# Shaping an antibody Fv against a Nitrospinota HMA domain

The target is an HMA (heavy-metal-associated) domain-containing protein from a Nitrospinota bacterium, and the sequence used may be just one domain of it.

Target sequence: MAQTTIHIDGMTCGHCANWVSEALKKLDGVTSVSVSVGEKNALVEHDEEKVTEEMMVSAVEQAGYSVKSFE

Starting antibody Fv: VH: QVQLQQSGPELVRPGASVKMSCKASGYLLTSRQAHWVKQRPGQALEWIGMILTRFRTATLNQKFRGKATLNVDKSSNTAYMQLSSLTSEDSAVYYCARFLRGIFYWGQGTTLTVSS VL: DIQMTQSPASLSASVGETVTITCRASENIKDRLTWYQQKQGKSPQLLVYNADSLGEGVPSRFSGSGSGTQFSLKINSLQPEDFGGYFCQHIDGGISTFGGGTKLEVK

In silico complex, binder last:
């Protein structure tokens, strides 16, 4: 199990958080997602073997938001 | 101010190919999804496909596989669509769009006329 | 694949009337439905997003409602500039589906 923080540009409201959270939760191997509009990030708990950084970036960007960075 | 600028109208012969462009600027530079949509005169909109600009990963409507090819040039913030093996059925207005925060932002459209 | 069924395909009405246009999704799409106006020869213009959120600068006589599979666009007290085309859109996961459109004509 790993924990990744994704920094996301353009999140300004609760609809933003919902779109991002739902996109990340659809990934097989994600166990929890916490999105903060104020912090402009998503905290993702996931299986390292199933979920890559590219998969998470793509999910956020398919939701209509831009990934700035991750750690 | 127009933040999606599409290339000009095209008049081409059947069997040819055409390549259209769509340049993003301003606020839309943060969008990672470039979409293409077809509209024939008096008809409904048809979604052609989308390309993710970061990885250049395209998703096409099955109807347009083999017809449309999507690409993007990151350095110029320009999305491209090529249509091949043109027939009169391809005569339409083609829109590009960027998806950001739940909203499509539309270009002005490119008119394609396929005429013998 | 999600299908959007829009009705009616055409509608005649007079200035000052109230009209309703509907879209039905083939499966639950939550609130992920957008309404556009399209004048002939022009790009689509946003009216309502997230089912019921009014776009910036859009007159308050426009309103959206619905969730799940049933959605409506209501236009109160039609104005001359409201005649034209209307359509709904669903987008999720980078895939977009459009309704078939409604032509709103002056009676």
């Amino acid at each position: 199990m790993a924990q990744t923080t994704i920094h996301i540009d353009g999140m300004t409201c609760g609809h933003c958080a919902n779109w991002v959270s739902e996109a990340l939760k659809k990934l097989d191997g994600v166990t929890s997602v916490s999105v903060s509009v104020g912090e402009k990030n998503a905290l993702v708990e996931h299986d390292e073997e199933k979920v890559t950084e590219e998969m998470m970036v793509s999910a956020v960007e398919q939701a209509g938001y831009s990934v700035k960075s991750f750690e | 101010q127009v933040q999606l600028q599409q290339s000009g109208p095209e008049l081409v012969r059947p069997g040819a190919s055409v390549k259209m462009s769509c340049k993003a600027s301003g606020y839309l530079l943060t969008s990672r999804q470039a979409h293409w949509v077809k509209q024939r005169p008096g008809q409904a909109l048809e979604w052609i496909g989308m390309i993710l600009t970061r990885f250049r990963t395209a998703t096409l409507n099955q109807k347009f596989r083999g017809k449309a090819t999507l690409n993007v040039d990151k350095s110029s913030n320009t999305a491209y669509m090529q249509l091949s093996s043109l027939t009169s059925e391809d005569s339409a207005v083609y829109y590009c769009a960027r998806f950001l925060r739940g909203i499509f932002y539309w270009g002005q459209g490119t008119t394609l006329t396929v005429s013998s | 694949d999600i299908q959007m069924t829009q009705s009616p395909a055409s509608l005649s009405a007079s200035v000052g009337e109230t009209v309703t246009i509907t879209c039905r999704a083939s499966e639950n799409i939550k609130d992920r439905l957008t309404w556009y106006q399209q004048k002939q020869g022009k790009s689509p213009q946003l009216l309502v997003y997230n089912a019921d959120s009014l776009g910036e600068g859009v007159p308050s006589r426009f309103s959206g409602s619905g969730s799940g599979t049933q959605f409506s666009l209501k236009i109160n007290s039609l104005q001359p500039e409201d005649f034209g085309g209307y359509f709904c859109q669903h987008i999720d996961g980078g895939i977009s589906t459009f309704g078939g459109g409604t032509k709103l004509e002056v009676k």

The site is largely helical, including target H15, N18, W19, E22 and K26 in one stretch and E54, V57, S58, E61, Q62 and A63 in another. Target loop residues G10, G64 and Y65 and strand residues S66 and V67 complete it.

Every structure and every verdict on binding here comes from computation, not experiment. Antibody residues are marked heavy or light and numbered sequentially along each chain. Each design is compared with the parent sequence, the best one up to that point.

## 1. Heavy Q33N

What does heavy Q33N, in CDR-H1, do?

Result: It is predicted to boost binding and enters the parent sequence. Glutamine hydrogen-bonds to the backbone of target E61 and Q62, while the shorter asparagine keeps only the E61 bond. Elsewhere, heavy L52 gains target S58, heavy F99 gains target A63, and light R32 trades its salt bridge with target E22 for a bond to the N18 backbone. The shorter amide may let the whole interface settle differently.

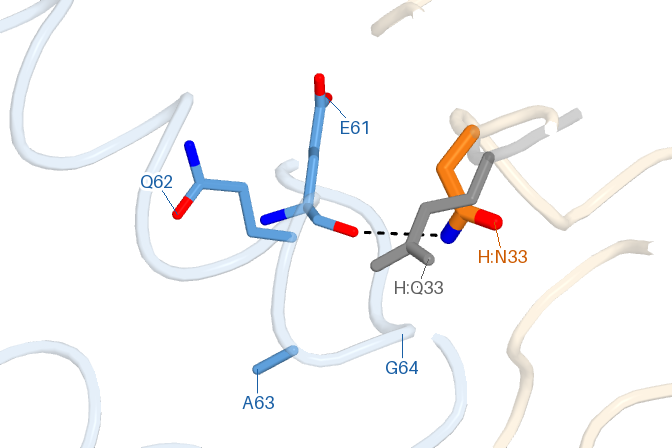
Heavy Q33N, with the old side chain in gray, the new one in orange and target E61, Q62, A63 and G64 in blue. Dashes in these pictures mark polar contacts in a single prediction; some don't hold up in repeat predictions, and the text doesn't count them.

## 2. Heavy F55L/R101S

How does heavy F55L/R101S, spanning CDR-H2 and CDR-H3, fare?

Result: The calculation strongly disfavors it. Leucine keeps the phenylalanine's contact with target E54 but exchanges V57 for S58. Arginine lies against target C16 and Y65, whereas serine touches W19 and hydrogen-bonds to A63 and Y65. The new bonds apparently cannot replace two large side chains, though neither substitution is isolated.

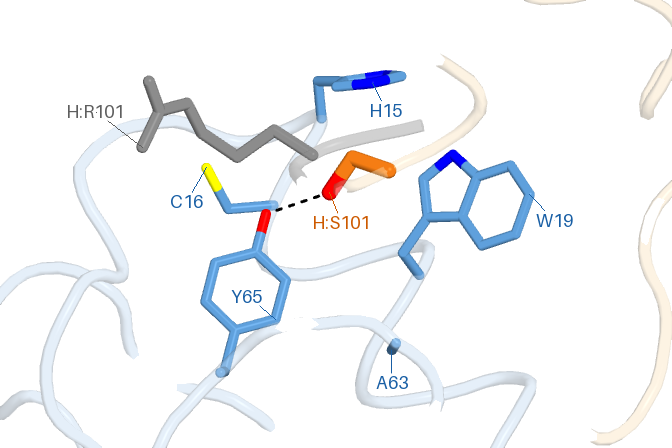
Heavy R101S near target H15, C16, W19, A63 and Y65, with the old binder laid onto the new pose.

## 3. Heavy R54K

What follows from heavy R54K in CDR-H2?

Result: The predicted effect is strongly negative. Arginine rests on target V57, forms a salt bridge with E61 and hydrogen-bonds to the V67 backbone. The lysine variant cannot be placed reliably on the target. Charge alone seems insufficient, perhaps because arginine's broad guanidinium group can serve several partners at once.

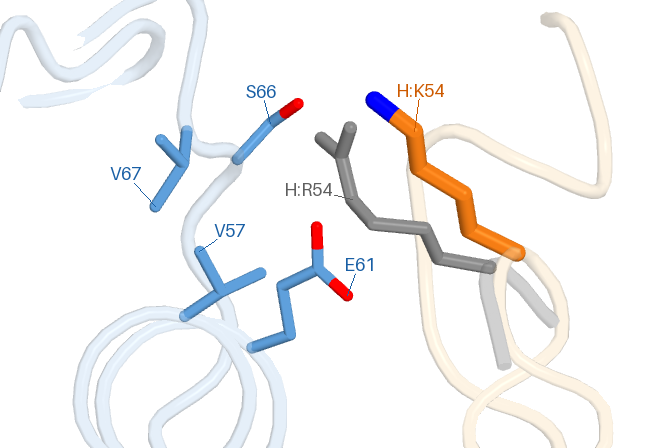
Heavy R54K laid onto the earlier design's pose, beside target V57, E61, S66 and V67.

## 4. Heavy L52Y/G102I and light N50L

What happens when heavy L52Y/G102I is combined with light N50L?

Result: Binding is predicted to diminish sharply. In the parent sequence, heavy L52 nestles against target S58, E61 and Q62, heavy G102 grazes target W19 and Y65, and light N50 meets target H15. No dependable arrangement emerges for the variant. Crowding by the larger side chains is plausible but cannot be pinned on one position.

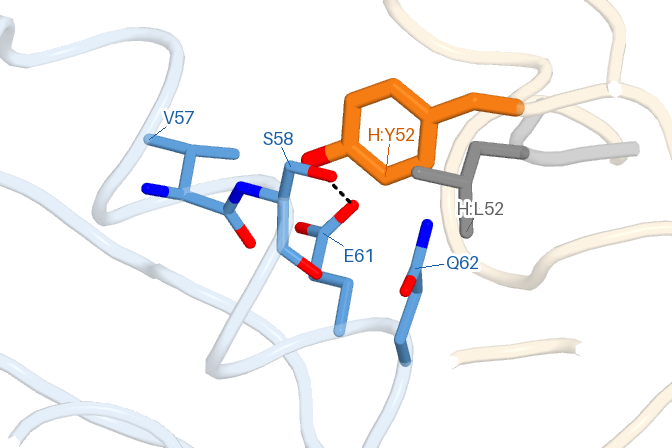
Heavy L52Y with target V57, S58, E61 and Q62.

## 5. Heavy F55V

How does the calculation treat heavy F55V in CDR-H2?

Result: It is strongly disfavored. The phenylalanine ring covers target E54 and V57, and with valine the placement of the antibody becomes uncertain. A short, branched side chain probably cannot span this patch of helix.

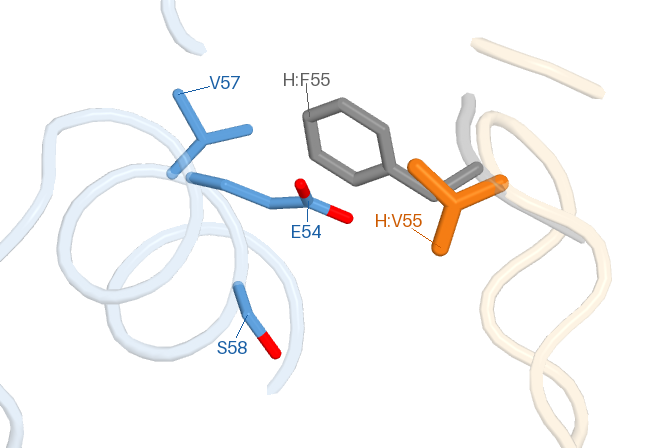
Heavy F55V with target E54, V57 and S58.

## 6. Heavy R32K and light S53D/G93N

What comes of heavy R32K together with light S53D/G93N?

Result: The predicted effect is positive, and all three substitutions are carried forward. Heavy K32 stays against target E61 and S66, without arginine's hydrogen bond to S66. Light D53 hydrogen-bonds to target H15, which serine only brushes, while light 93 remains peripheral. A carboxylate suits a histidine partner, but its share of the gain is unknown.

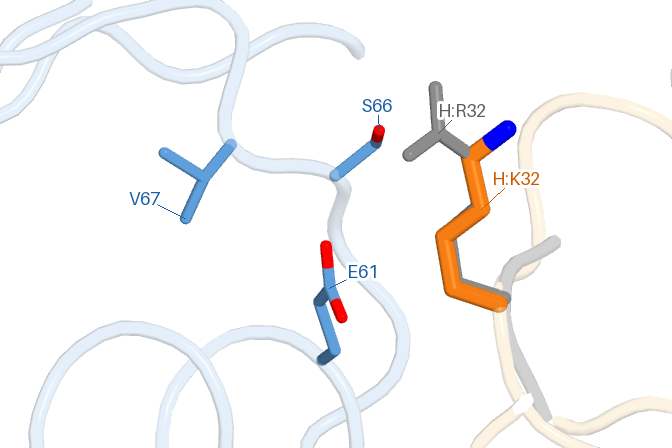
Heavy R32K with target E61, S66 and V67.

## 7. Heavy T53L

What is the effect of heavy T53L in CDR-H2?

Result: The calculation favors it, so it joins the parent sequence. Neither residue touches the target consistently, and neighboring heavy R54 loses its packing against target E61 while keeping the salt bridge. The contacts do not explain the gain.

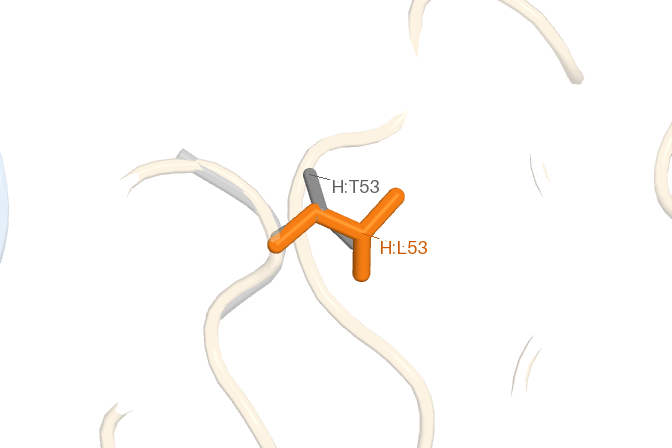
Heavy T53L, with no target residue close enough to draw.

## 8. Heavy R54Y/F55Y and light N93G

How do heavy R54Y/F55Y and light N93G perform together?

Result: They are predicted to diminish binding. Heavy Y54 still meets target V57 and bonds to E61 through its own backbone, but the salt bridge and the V67 bond disappear. Heavy Y55 and light G93 keep their predecessors' contacts, while heavy R101 loses its backbone bond to target G64. Removing the arginine is a likely, though unisolated, cause.

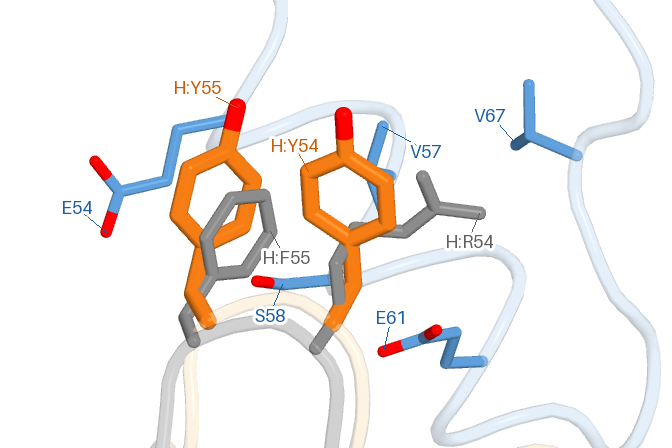
Heavy R54Y/F55Y with target E54, V57, S58, E61 and V67.

## 9. Heavy A58T

What does heavy A58T, further along CDR-H2, do?

Result: The predicted effect is neutral, and the parent sequence stands. Neither alanine nor threonine makes lasting contact with the target, so the added hydroxyl seems to have no partner there.

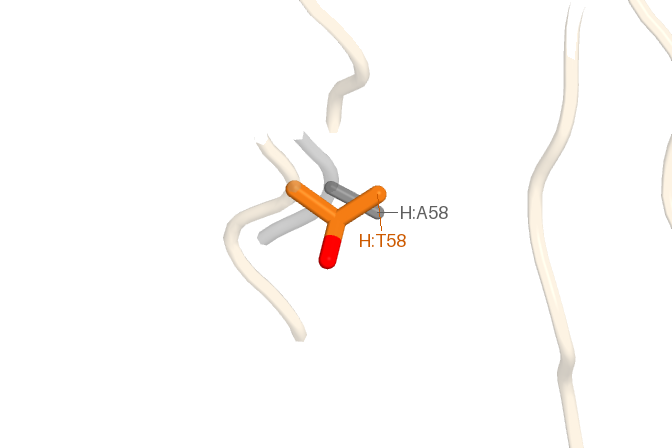
Heavy A58T, with no target residue within drawing range.

## 10. Heavy R56G

How does heavy R56G, in the same loop, fare?

Result: Predicted binding is about unchanged, and the substitution is not kept. Neither residue engages the target steadily, although heavy L52 slips off target E61 in the variant. Unlike heavy R54, this arginine appears dispensable.

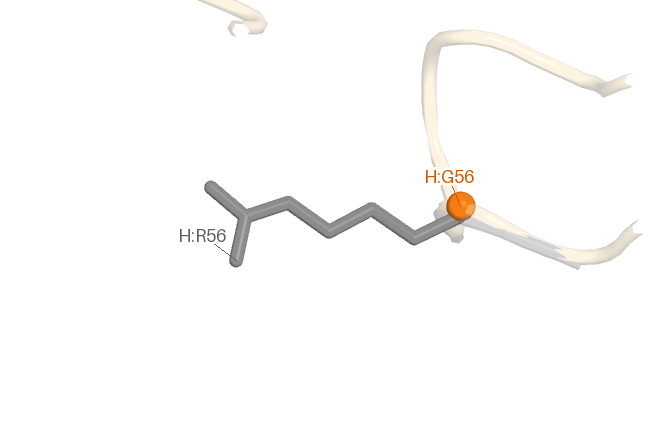
Heavy R56G, with no target residue near enough to show.

## 11. Heavy F99G and light D31A/D53N

What happens with heavy F99G, in CDR-H3, plus light D31A/D53N?

Result: The combination is heavily disfavored by the calculation. Phenylalanine presses against target W19, A63 and G64, whereas glycine only skims the last two. Light N53 lacks aspartate's hydrogen bond to target H15, and light A31 gives up a faint touch on that histidine. Heavy R101 also loses target G64 and Y65. The missing ring probably leaves a gap, though the light substitutions may contribute.

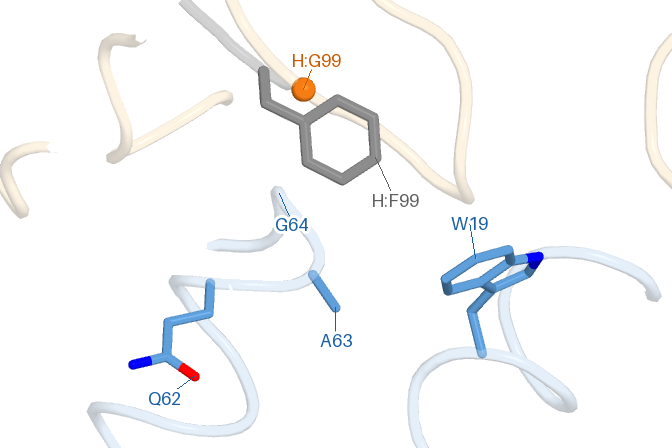
Heavy F99G with target W19, Q62, A63 and G64.

## 12. Light R32K/N50I/G94I

What does light R32K/N50I/G94I, one substitution in each light CDR, bring?

Result: The predicted effect is negative. Lysine keeps arginine's contacts with the target N18 side chain and W19 but loses the N18 backbone and E22. Light I50 lies against target H15 and W19 without asparagine's hydrogen bond, and light I94 settles on target Q62. Heavy F99 and R101 both lose contacts with target G64. The added nonpolar contact seems not to repay these losses.

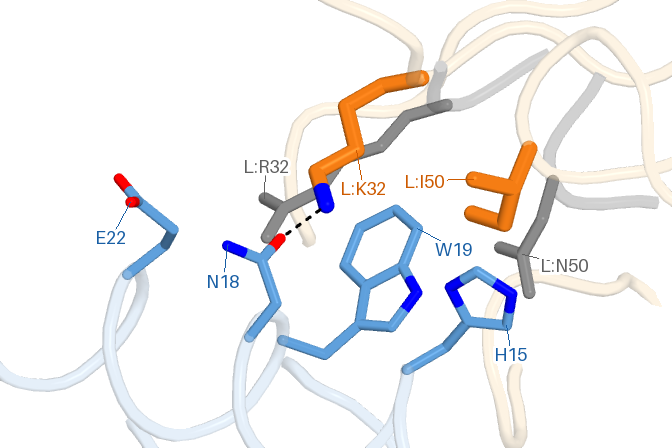
Light R32K/N50I with target H15, N18, W19 and E22.

## 13. Heavy N33Y/F55L

How does the calculation judge heavy N33Y/F55L?

Result: Binding is predicted to diminish greatly. In the parent sequence, heavy N33 bonds to the target E61 backbone and heavy F55 covers target E54 and V57. The variant yields no trustworthy model of the complex. Tyrosine may be too bulky so near the target backbone, but heavy F55L, shared with design 2, is also suspect.

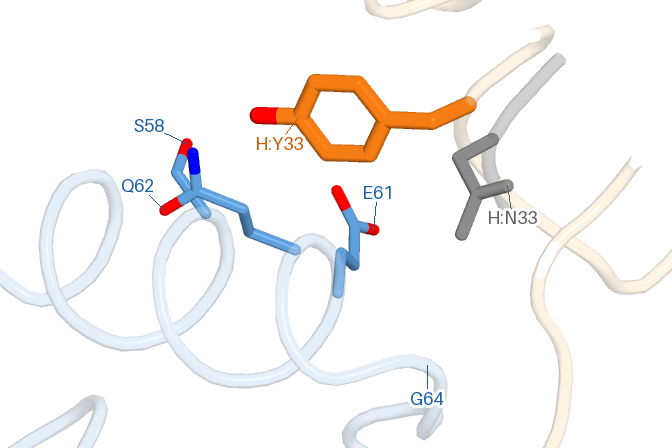
Heavy N33Y with target S58, E61, Q62 and G64.

## 14. Heavy R101Y and light D31E

What follows from pairing heavy R101Y with light D31E?

Result: The calculation shows no clear preference, so the parent sequence stays. Like arginine, tyrosine lies along target G10 and Y65 and makes the backbone bond to G64. Light E31 loses only a marginal contact with target H15. This suggests that heavy 101 supplies surface and a backbone bond more than charge.

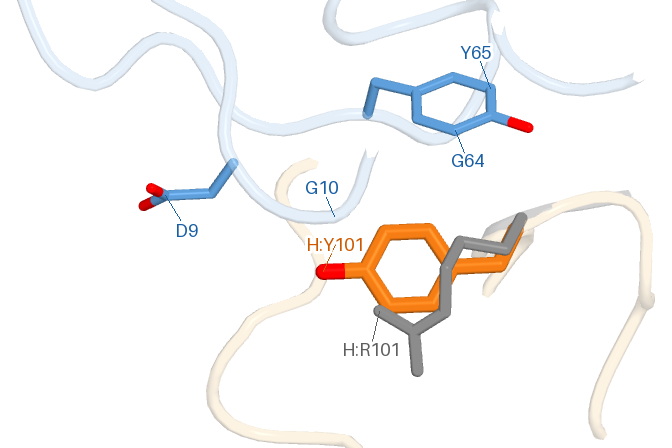
Heavy R101Y with target D9, G10, G64 and Y65.

## 15. Heavy L52H and light N50D

What is the effect of heavy L52H with light N50D?

Result: The predicted effect is large and negative. Histidine hydrogen-bonds to target E61 but loses leucine's contact with Q62. Light D50 keeps the bond to target H15 and adds one to W19. The contacts alone do not explain the drop, though burying more polar groups may cost more than the new bonds return.

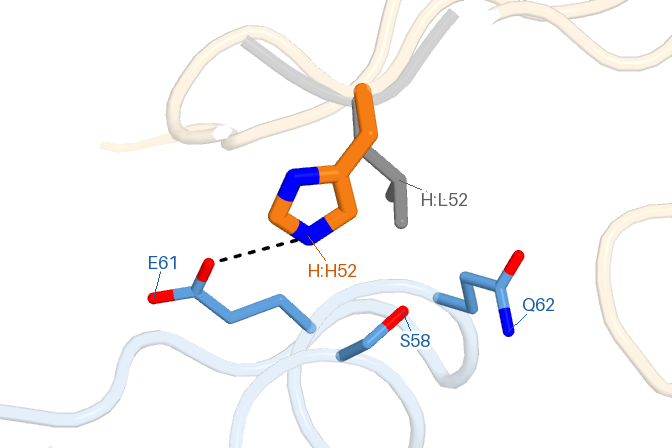
Heavy L52H with target S58, E61 and Q62.

## 16. Heavy L29S and light N93S

How do heavy L29S, in CDR-H1, and light N93S, in CDR-L3, fare?

Result: The pair is predicted to boost binding, and both enter the parent sequence. Heavy 29 has no regular target contact before or after, and light 93 still only grazes target K26 and Q62. Heavy F99 loses its packing against target G64. Nothing in these contacts accounts for the improvement.

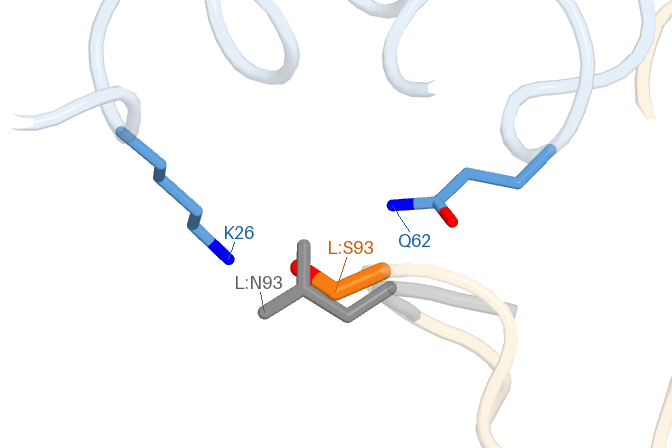
Light N93S with target K26 and Q62.

## 17. Light D53E

What does light D53E, in CDR-L2, do?

Result: Predicted binding stays about level, and aspartate is retained. In this parent sequence, light D53 only brushes target H15, while the longer glutamate rests against it and forms a hydrogen bond. That bond appears to be worth little by itself, which cautions against crediting it for design 6.

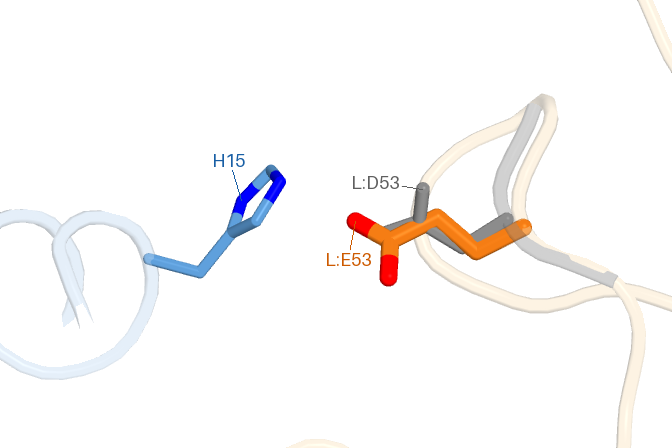
Light D53E with target H15.

## The overall best design

Design 16 is the best, and the calculation favors it greatly over the start, with a confidently modelled interface. It carries heavy L29S/R32K/Q33N/T53L and light S53D/G93S.

Final sequence: VH: QVQLQQSGPELVRPGASVKMSCKASGYLSTSKNAHWVKQRPGQALEWIGMILLRFRTATLNQKFRGKATLNVDKSSNTAYMQLSSLTSEDSAVYYCARFLRGIFYWGQGTTLTVSS VL: DIQMTQSPASLSASVGETVTITCRASENIKDRLTWYQQKQGKSPQLLVYNADDLGEGVPSRFSGSGSGTQFSLKINSLQPEDFGGYFCQHIDSGISTFGGGTKLEVK

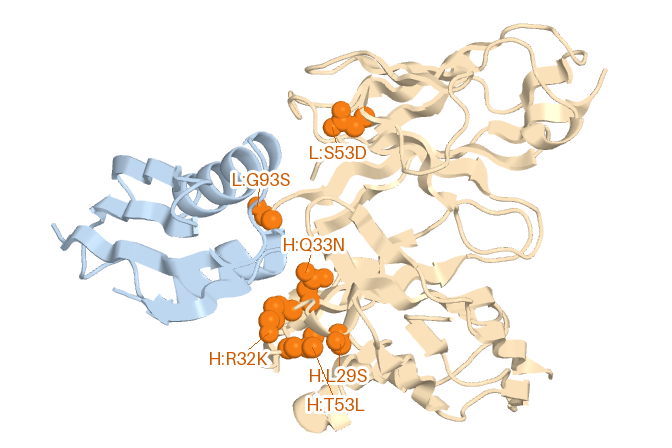
The whole final complex, with the target in pale blue, the binder in pale orange and side chains that differ from the start as orange spheres.

## What does this target want from a binder?

Around target E61, the predictions favor arginine at heavy 54, pairing with that glutamate and reaching the V67 backbone, and an aromatic ring at heavy 55 over target E54 and V57. They also prefer the short amide of asparagine at heavy 33. Single substitutions support all three choices. Heavy L52 and K32 complete this patch, and heavy L53 helps for reasons the contacts do not show.

Evidence elsewhere comes mostly from combined substitutions. It favors phenylalanine at heavy 99 against target W19, and a large residue, arginine or tyrosine, at heavy 101 with its backbone bonded to target G64. On the other helix, the best model places light R32 on target N18, W19 and E22, light N50 on target H15, and light K30 and D92 in salt bridges with target E22 and K26, respectively.

The predictions argue against replacing heavy R54, even with lysine, and against shrinking heavy F55. More tentatively, they discourage removing the ring at heavy 99 or adding one at heavy 33 or 52. Extra hydrogen bonds alone do not reliably improve predicted binding.